The target was a 4-oxalocrotonate tautomerase domain-containing protein from Actinomycetes.

Target sequence: MPYVHLTLNKPDLPQETVNRLATSITDLLAQDMRKIARITVMNVDLQPERFWYVGATAVSGVGGHLEVLLSAEINTDEEKATFIAHAYDALQDILGDLASIFYIAVREIPALDWGYNGIPQGARTVDTD

Starting minibinder sequence: SRRERRARRLGRQVAEALEARGEPVNYDSLAGYLRENPELQRGVSLWEIARKLDRYLRSRGEPVRIQFP

Here is the predicted structure of the unmutated complex.
């Protein structure tokens, strides 16, 4: 259910590191945000180093952005804060020194405004009707 | 709303029924219960019921964690 977009200014990140990023963020979403892992979709978007700026200055650490889309009205502010903190720590543990500012955004979407496989999340049934 | 009240009653009903059976209360067991009782889902979605079930469990002070798709 979550759609995750991780953008990094590391064009040559090894596949095994990309796999660790995907596993770690998926597991945190299951643990902190109570999301079923088997339907979490994640894209890791590797960009050139020179295209990332903080305070109008090219970054010297790992620049990027983690964006998580998910349905509104489920998670508490505390759960979101915990995920943001744990996700930041996991990114730092896997990638090393992050840029001085690294944004993580949780974007809540009304459940009837998005879905997977052609069905809005707020309209799903058990397929017995 | 009428849909919200129905979803809330159903969430509580399912939680109590699963607990009476000694079964876990989670998204999968909710879905299983509704498959056995398809008439209960009329006019409300699985999502709406799951959200109210989660809120009911939280209101009881239970450390129960409902995972969502």
């Amino acid at each position: 259910m979550p759609y995750v977009h991780l953008t990094l200014n590391k064009p040559d990140l090894p596949q095994e590191t990309v796999n660790r990023l995907a596993t770690s963020i998926t597991d945190l979403l299951a643990q902190d945000m109570r999301k079923i892992a088997r339907i979490t979709v994640m894209n890791v978007d590797l960009q050139p180093e020179r295209f990332w700026y903080v305070g109008a200055t090219a970054v010297s650490g790992v620049g990027g952005h983690l964006e998580v889309l998910l349905s509104a009205e489920i998670n508490t502010d505390e759960e979101k804060a915990t995920f943001i903190a744990h996700a930041y720590d996991a990114l730092q543990d896997i990638l090393g020194d992050l840029a001085s500012i690294f944004y993580i955004a949780v974007r809540e979407i009304p459940a009837l405004d998005w879905g997977y496989n052609g069905i809005p999340q707020g309209a799903r049934t058990v397929d017995t009707d | 709303s009428r849909r919200e009240r129905r979803a809330r009653r159903l969430g509580r009903q399912v939680a109590e029924a699963l607990e009476a059976r000694g079964e876990p209360v989670n998204y999968d067991s909710l879905a299983g219960y509704l498959r056995e009782n398809p008439e209960l889902q009329r006019g409300v979605s699985l999502w709406e019921i799951a959200r109210k079930l989660d809120r009911y469990l939280r209101s009881r002070g239970e450390p129960v964690r409902i995972q969502f798709p």

All structures and binding outcomes described here were predicted by computation, and none was measured in an assay.

## Variant 1: L34F+P38T

Binder L34, in helix 2, lay against target V126, while loop residue P38 had no consistent contact. The variant scored level with the parent, the starting design, and was not kept. F34 and T38 each only grazed V126, so the larger aromatic side chain apparently added no useful packing.

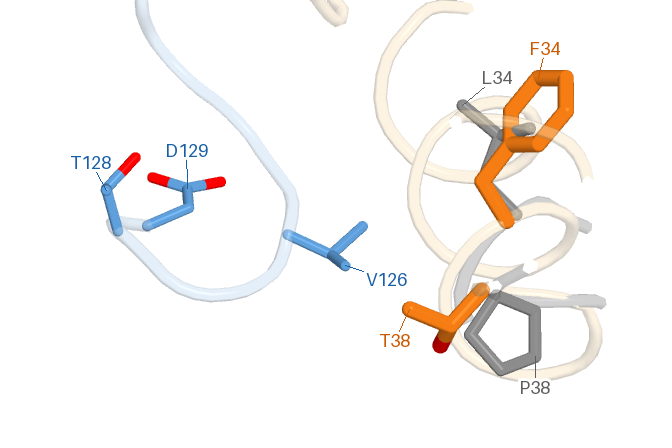
L34F+P38T near target V126, T128 and D129, with old side chains in gray, new ones in orange and target residues in blue. In every panel, a dashed line is a polar contact in that particular model; only those that persist from model to model count as bonds in the text.

## Variant 2: Q67W+F68V

In the binder's C-terminal loop, Q67 hydrogen-bonded to the backbone of target A30 and rested on target R34. Binder F68 touched target I74 and paired its backbone with target R34 and I36. The variant scored about even with the parent, which was retained. V68 gave up that pairing and settled against target M1, I36 and I39, while backbone hydrogen bonds formed from binder W67 to target R34 and from binder P69 to target K35. The loop seemed to have traded one arrangement for a comparable one.

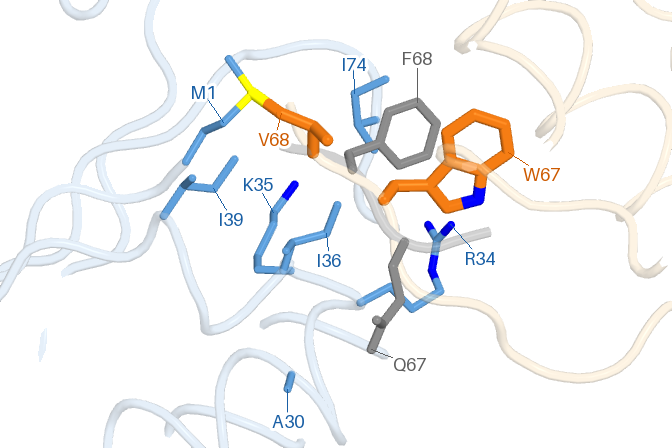
Q67W+F68V with target M1, A30, R34, K35, I36, I39 and I74.

## Variant 3: A31I+F68I

These replacements changed binder A31, which brushed target V126 from helix 2, and F68, which covered target I74. Again the variant scored on a par with the parent and was dropped. I31 packed against V126, and I68 kept the I74 contact and the backbone bond to target R34, though not to I36. Binder W47 and R51 slipped off I74, so gains and losses may have cancelled.

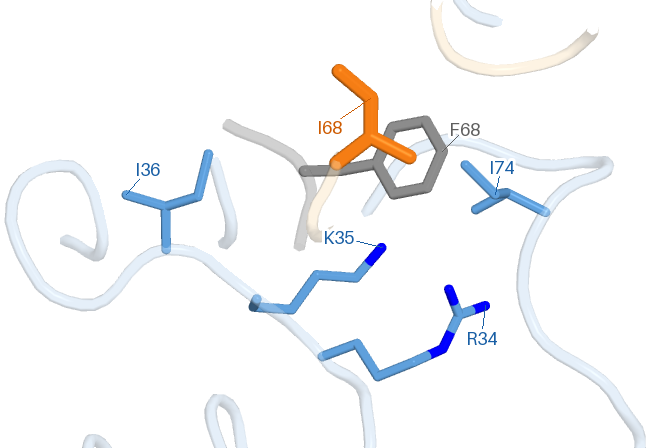
F68I with target R34, K35, I36 and I74.

## Variant 4: Y27L+L34V+R51M

In binder helix 2, Y27 contacted target I36 and L34 contacted target V126. In helix 3, R51 lay across target E73 and I74 and formed a salt bridge with E73. This combination scored below the parent and was discarded. No reliable binding mode emerged. Methionine cannot form the salt bridge, and the other replacements shrank hydrophobic side chains, but their effects could not be separated.

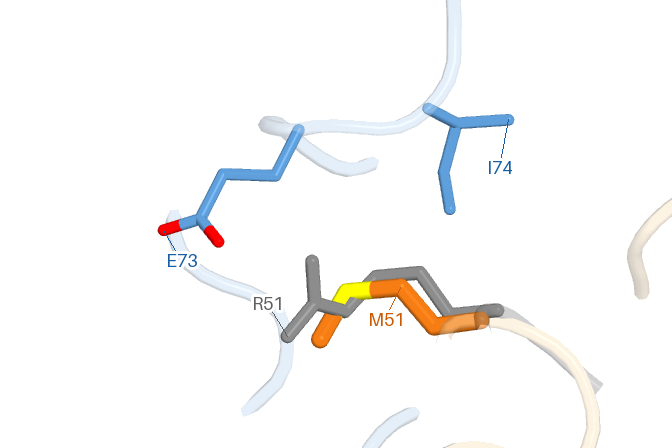
R51M with target E73 and I74.

## Variant 5: A31L+L46K

Binder A31 lightly touched target V126. L46, in helix 3, made a backbone hydrogen bond with target R124 and packed against target T125 and V126. The parent stayed in place, as the variant scored below it. The complex could not be modelled with confidence. A lysine charge may have suited neither the nonpolar V126 nor the positive R124, although A31L could have contributed.

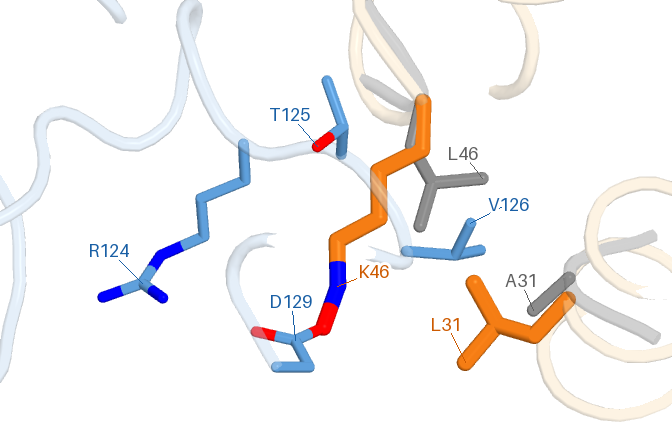
A31L+L46K with target R124, T125, V126 and D129.

## Variant 6: R65T+P69M

Binder loop residue R65 leaned on target R34, and the terminal P69 sat on target I36 and I39. The variant scored much the same as the parent and was not adopted. T65 made no lasting contact, whereas M69 left I36 and spread across target M1, I39, Y116, R124 and D129. Its wider reach may have been offset by losses elsewhere, including the contact between binder W47 and target Q121.

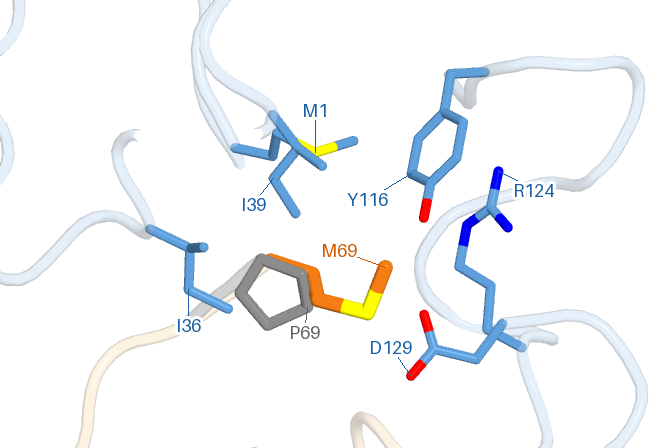
P69M with target M1, I36, I39, Y116, R124 and D129.

## Variant 7: A31E+L46V

Both replacements faced target V126, which binder A31 skimmed and L46 covered along with target T125. The variant scored above the parent and took its place. E31 packed against V126, presumably through the nonpolar stem of its side chain. V46 preserved leucine's contacts, including the backbone bond to target R124, and also packed against that residue. A closer fit along this target loop was a plausible reason, but neither replacement was tested alone.

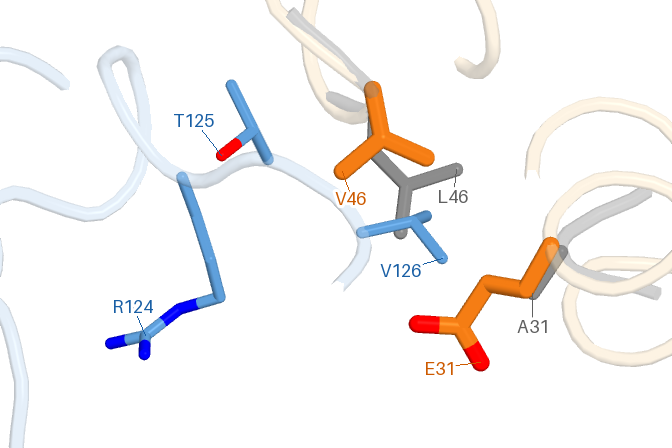
A31E+L46V with target R124, T125 and V126.

## Variant 8: L40D+P69Y

In the new parent, binder loop residue L40 had no regular target contact, while P69 touched target I36 and hydrogen-bonded through its backbone to target Q121. The pair scored below the parent and was set aside. Its placement on the target was uncertain. Aspartate might have disturbed the binder's own packing, or the bulky tyrosine might have fitted poorly in this background.

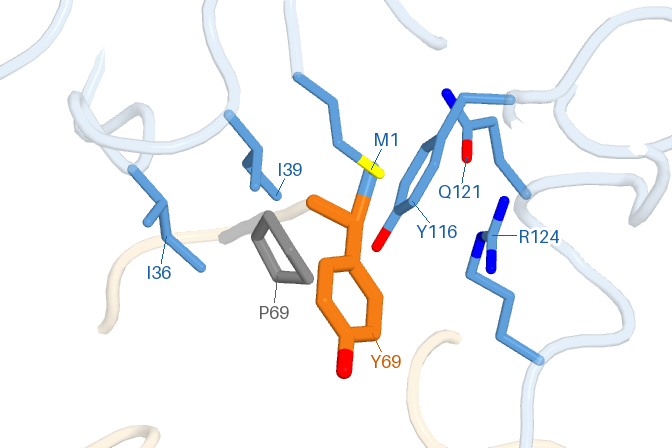
P69Y with target M1, I36, I39, Y116, Q121 and R124.

## Variant 9: R55Q+Q67L+P69Y

Binder R55, in helix 3, made only glancing contact with target E73. Q67 rested on target R34, and P69 met target I36 and Q121. With these replacements the design scored below the parent, which remained unchanged. No dependable complex was obtained, so contacts could not explain the decline.

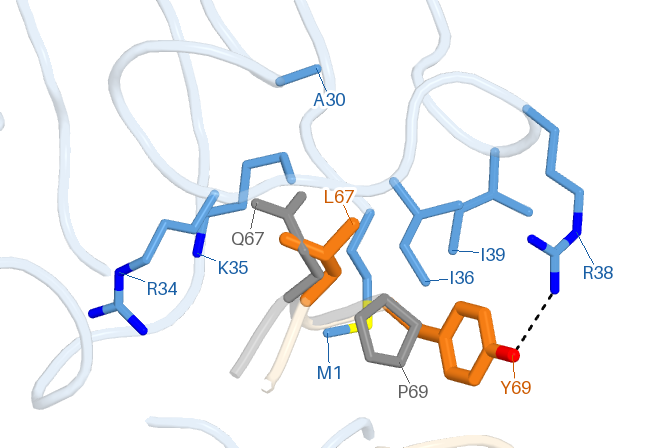
Q67L+P69Y with target M1, A30, R34, K35, I36, R38 and I39.

## Variant 10: G11A+P69Y

Binder G11 lay in helix 1, without sustained target contact, and P69 again began beside target I36 and Q121. The variant scored below the parent and was not pursued. A11 stayed off the interface, while Y69 moved onto target M1, I39 and R124 and lost proline's contacts. Binder D28 gained a salt bridge with target R38, but binder R65 lost one with target E79. The rearranged tail may have been less favorable, or alanine may have strained the binder's fold.

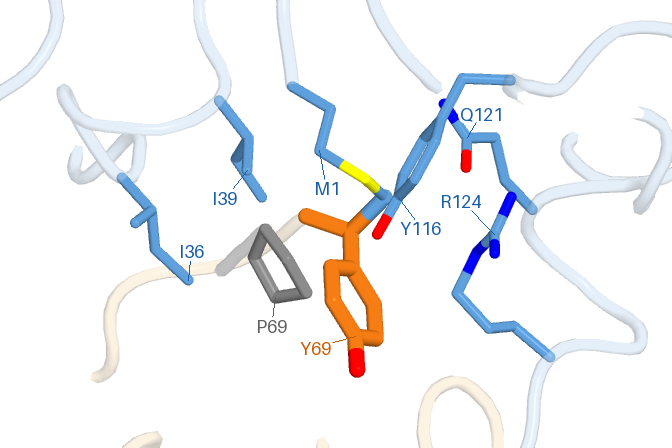
P69Y with target M1, I36, I39, Y116, Q121 and R124.

## Variant 11: R55Q+P69Y

This variant altered binder R55, at the fringe of target E73, and P69, next to target I36 and Q121. It too scored below the parent and was left behind. No trustworthy binding mode was found. The result suggested that Q67L had not been needed for the decline in variant 9.

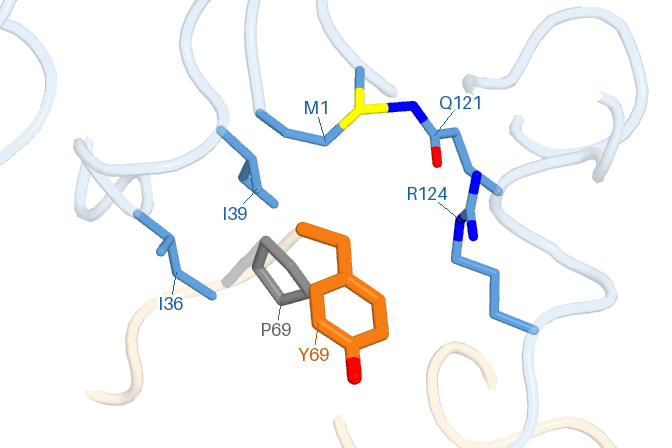
P69Y with target M1, I36, I39, Q121 and R124.

## Variant 12: E62S+Q67L

In the binder's C-terminal loop, E62 had no persistent contact and Q67 lay against target R34. Scoring above the parent, this variant was carried forward. S62 remained clear of the target, and L67 still packed against R34, whose long aliphatic stem can accommodate leucine. Binder R65 exchanged its salt bridge with target E79 for a hydrogen bond to the backbone of target Q31. The loop may have been better seated, though neither replacement could be credited individually.

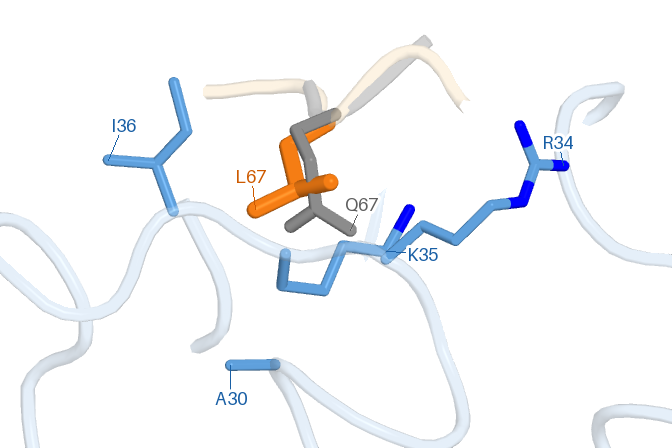
Q67L with target A30, R34, K35 and I36.

## Variant 13: G11A+P69Y

The replacements of variant 10 were applied to the updated parent. Binder G11 was still off the interface, and P69 touched target I36 and I39 and bonded through its backbone to target Q121. The variant scored far below the parent and was discarded. Y69 nevertheless kept those contacts and added packing and a hydrogen bond with target R38, so the interface did not explain the drop. A11 touched no target residue, but might have crowded the binder's helices.

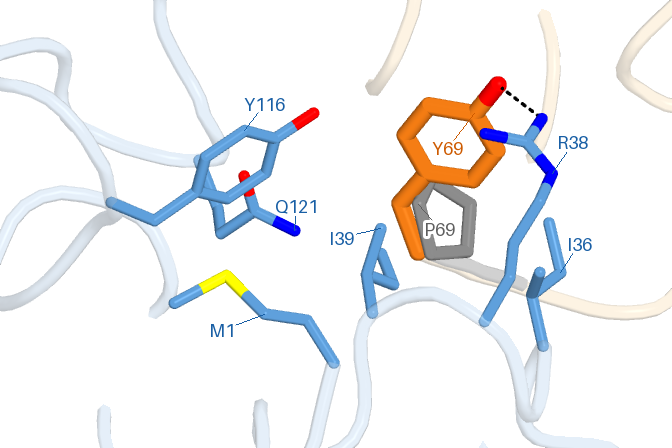
P69Y with target M1, I36, R38, I39, Y116 and Q121.

## Variant 14: R35K+E48M+F68Y

Binder R35, in helix 2, packed against target V126, and E48, in helix 3, grazed target G122. F68 contacted target I74 and paired with the backbone of target R34 and I36. The result scored below the parent, and none of the replacements was retained. K35 and Y68 reproduced the earlier contacts, and M48 made no stable contact. These small differences offered no clear explanation.

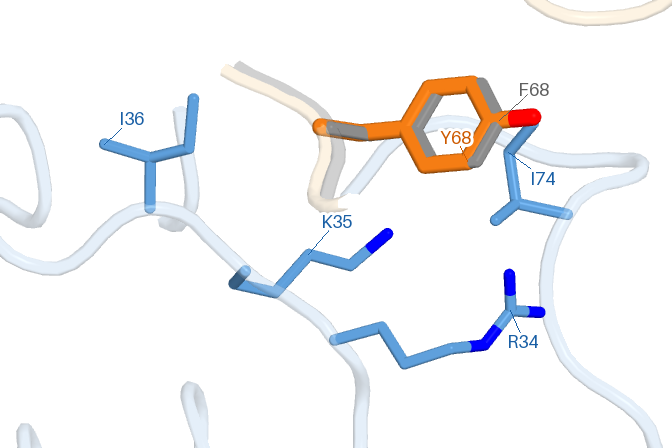
F68Y with target R34, K35, I36 and I74.

## Variant 15: L67Q+F68L

Binder L67, which lay on target R34, reverted to glutamine, and leucine replaced the F68 ring on target I74. The variant scored below the parent and went no further. Q67 gained contacts with target K35 and I36, but L68 lost the backbone bond to I36, and binder P69 let go of target I39 and Q121. A less securely held terminus was a possible cause, although variant 3 had tolerated losing the same bond to I36.

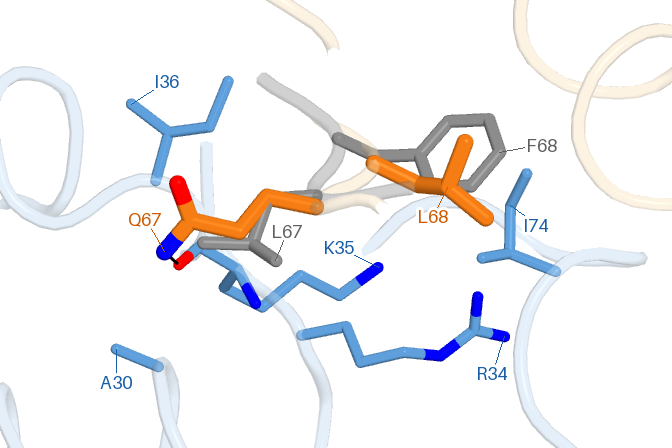
L67Q+F68L with target A30, R34, K35, I36 and I74.

## Variant 16: V14A+R55Q+P69Y

Neither binder V14, in helix 1, nor R55 held a contact with the target in this parent. P69 engaged target I36, I39 and Q121. The variant scored far above the parent and replaced it. A14 and Q55 stayed off the interface, while Y69 kept proline's contacts and both packed against and hydrogen-bonded to target R38. Binder L67 also reached target I36, and binder S45 packed against target G122.

Tyrosine suits such a site, offering a ring for the isoleucines and a hydroxyl for arginine. However, it had made the same contacts in variant 13, and R55Q+P69Y had scored below an earlier parent. The gain therefore probably depended on the combination, perhaps through changes within the binder's fold.

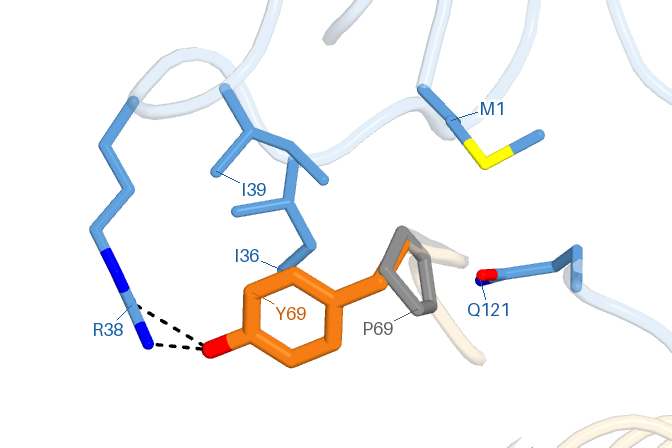
P69Y with target M1, I36, R38, I39 and Q121.

## Final design and target preferences

Variant 16 was the best design overall. It carried V14A, A31E, L46V, R55Q, E62S, Q67L and P69Y, scored far above the starting design, and had a confidently predicted interface.

Final sequence: SRRERRARRLGRQAAEALEARGEPVNYDSLEGYLRENPELQRGVSVWEIARKLDQYLRSRGSPVRILFY

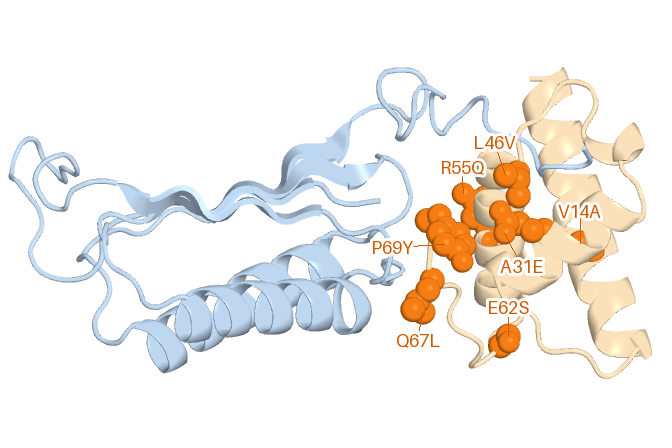
The whole final complex, with the target in pale blue, the binder in pale orange and side chains that differ from the start as orange spheres.

The predictions favored a binder that gripped the target loop from G122 to V126 with backbone hydrogen bonds and close packing. Binder V46 supplied a compact hydrophobic side chain, E31, L34 and R35 surrounded target V126 with aliphatic surface, and polar Q41 and S45 bonded to the target backbone. Nearby, the large aromatic W47 of the binder covered target S71, I74, A111 and Q121. Charges were complementary, with binder R51, D54 and D28 meeting target E73, R34 and R38, respectively, although these pairs were not tested individually.

Along target R34 to I39, the predictions favored backbone bonding from binder I66 and F68, leucine at 67 and phenylalanine at 68. Tyrosine at 69 was favored only alongside A14, Q55, S62 and L67. Changes to avoid, each seen only in combination, included lysine at 46, aspartate at 40, alanine at 11, leucine or tyrosine at 68, and loss of the arginine at 51. Added contacts alone did not ensure better predicted binding.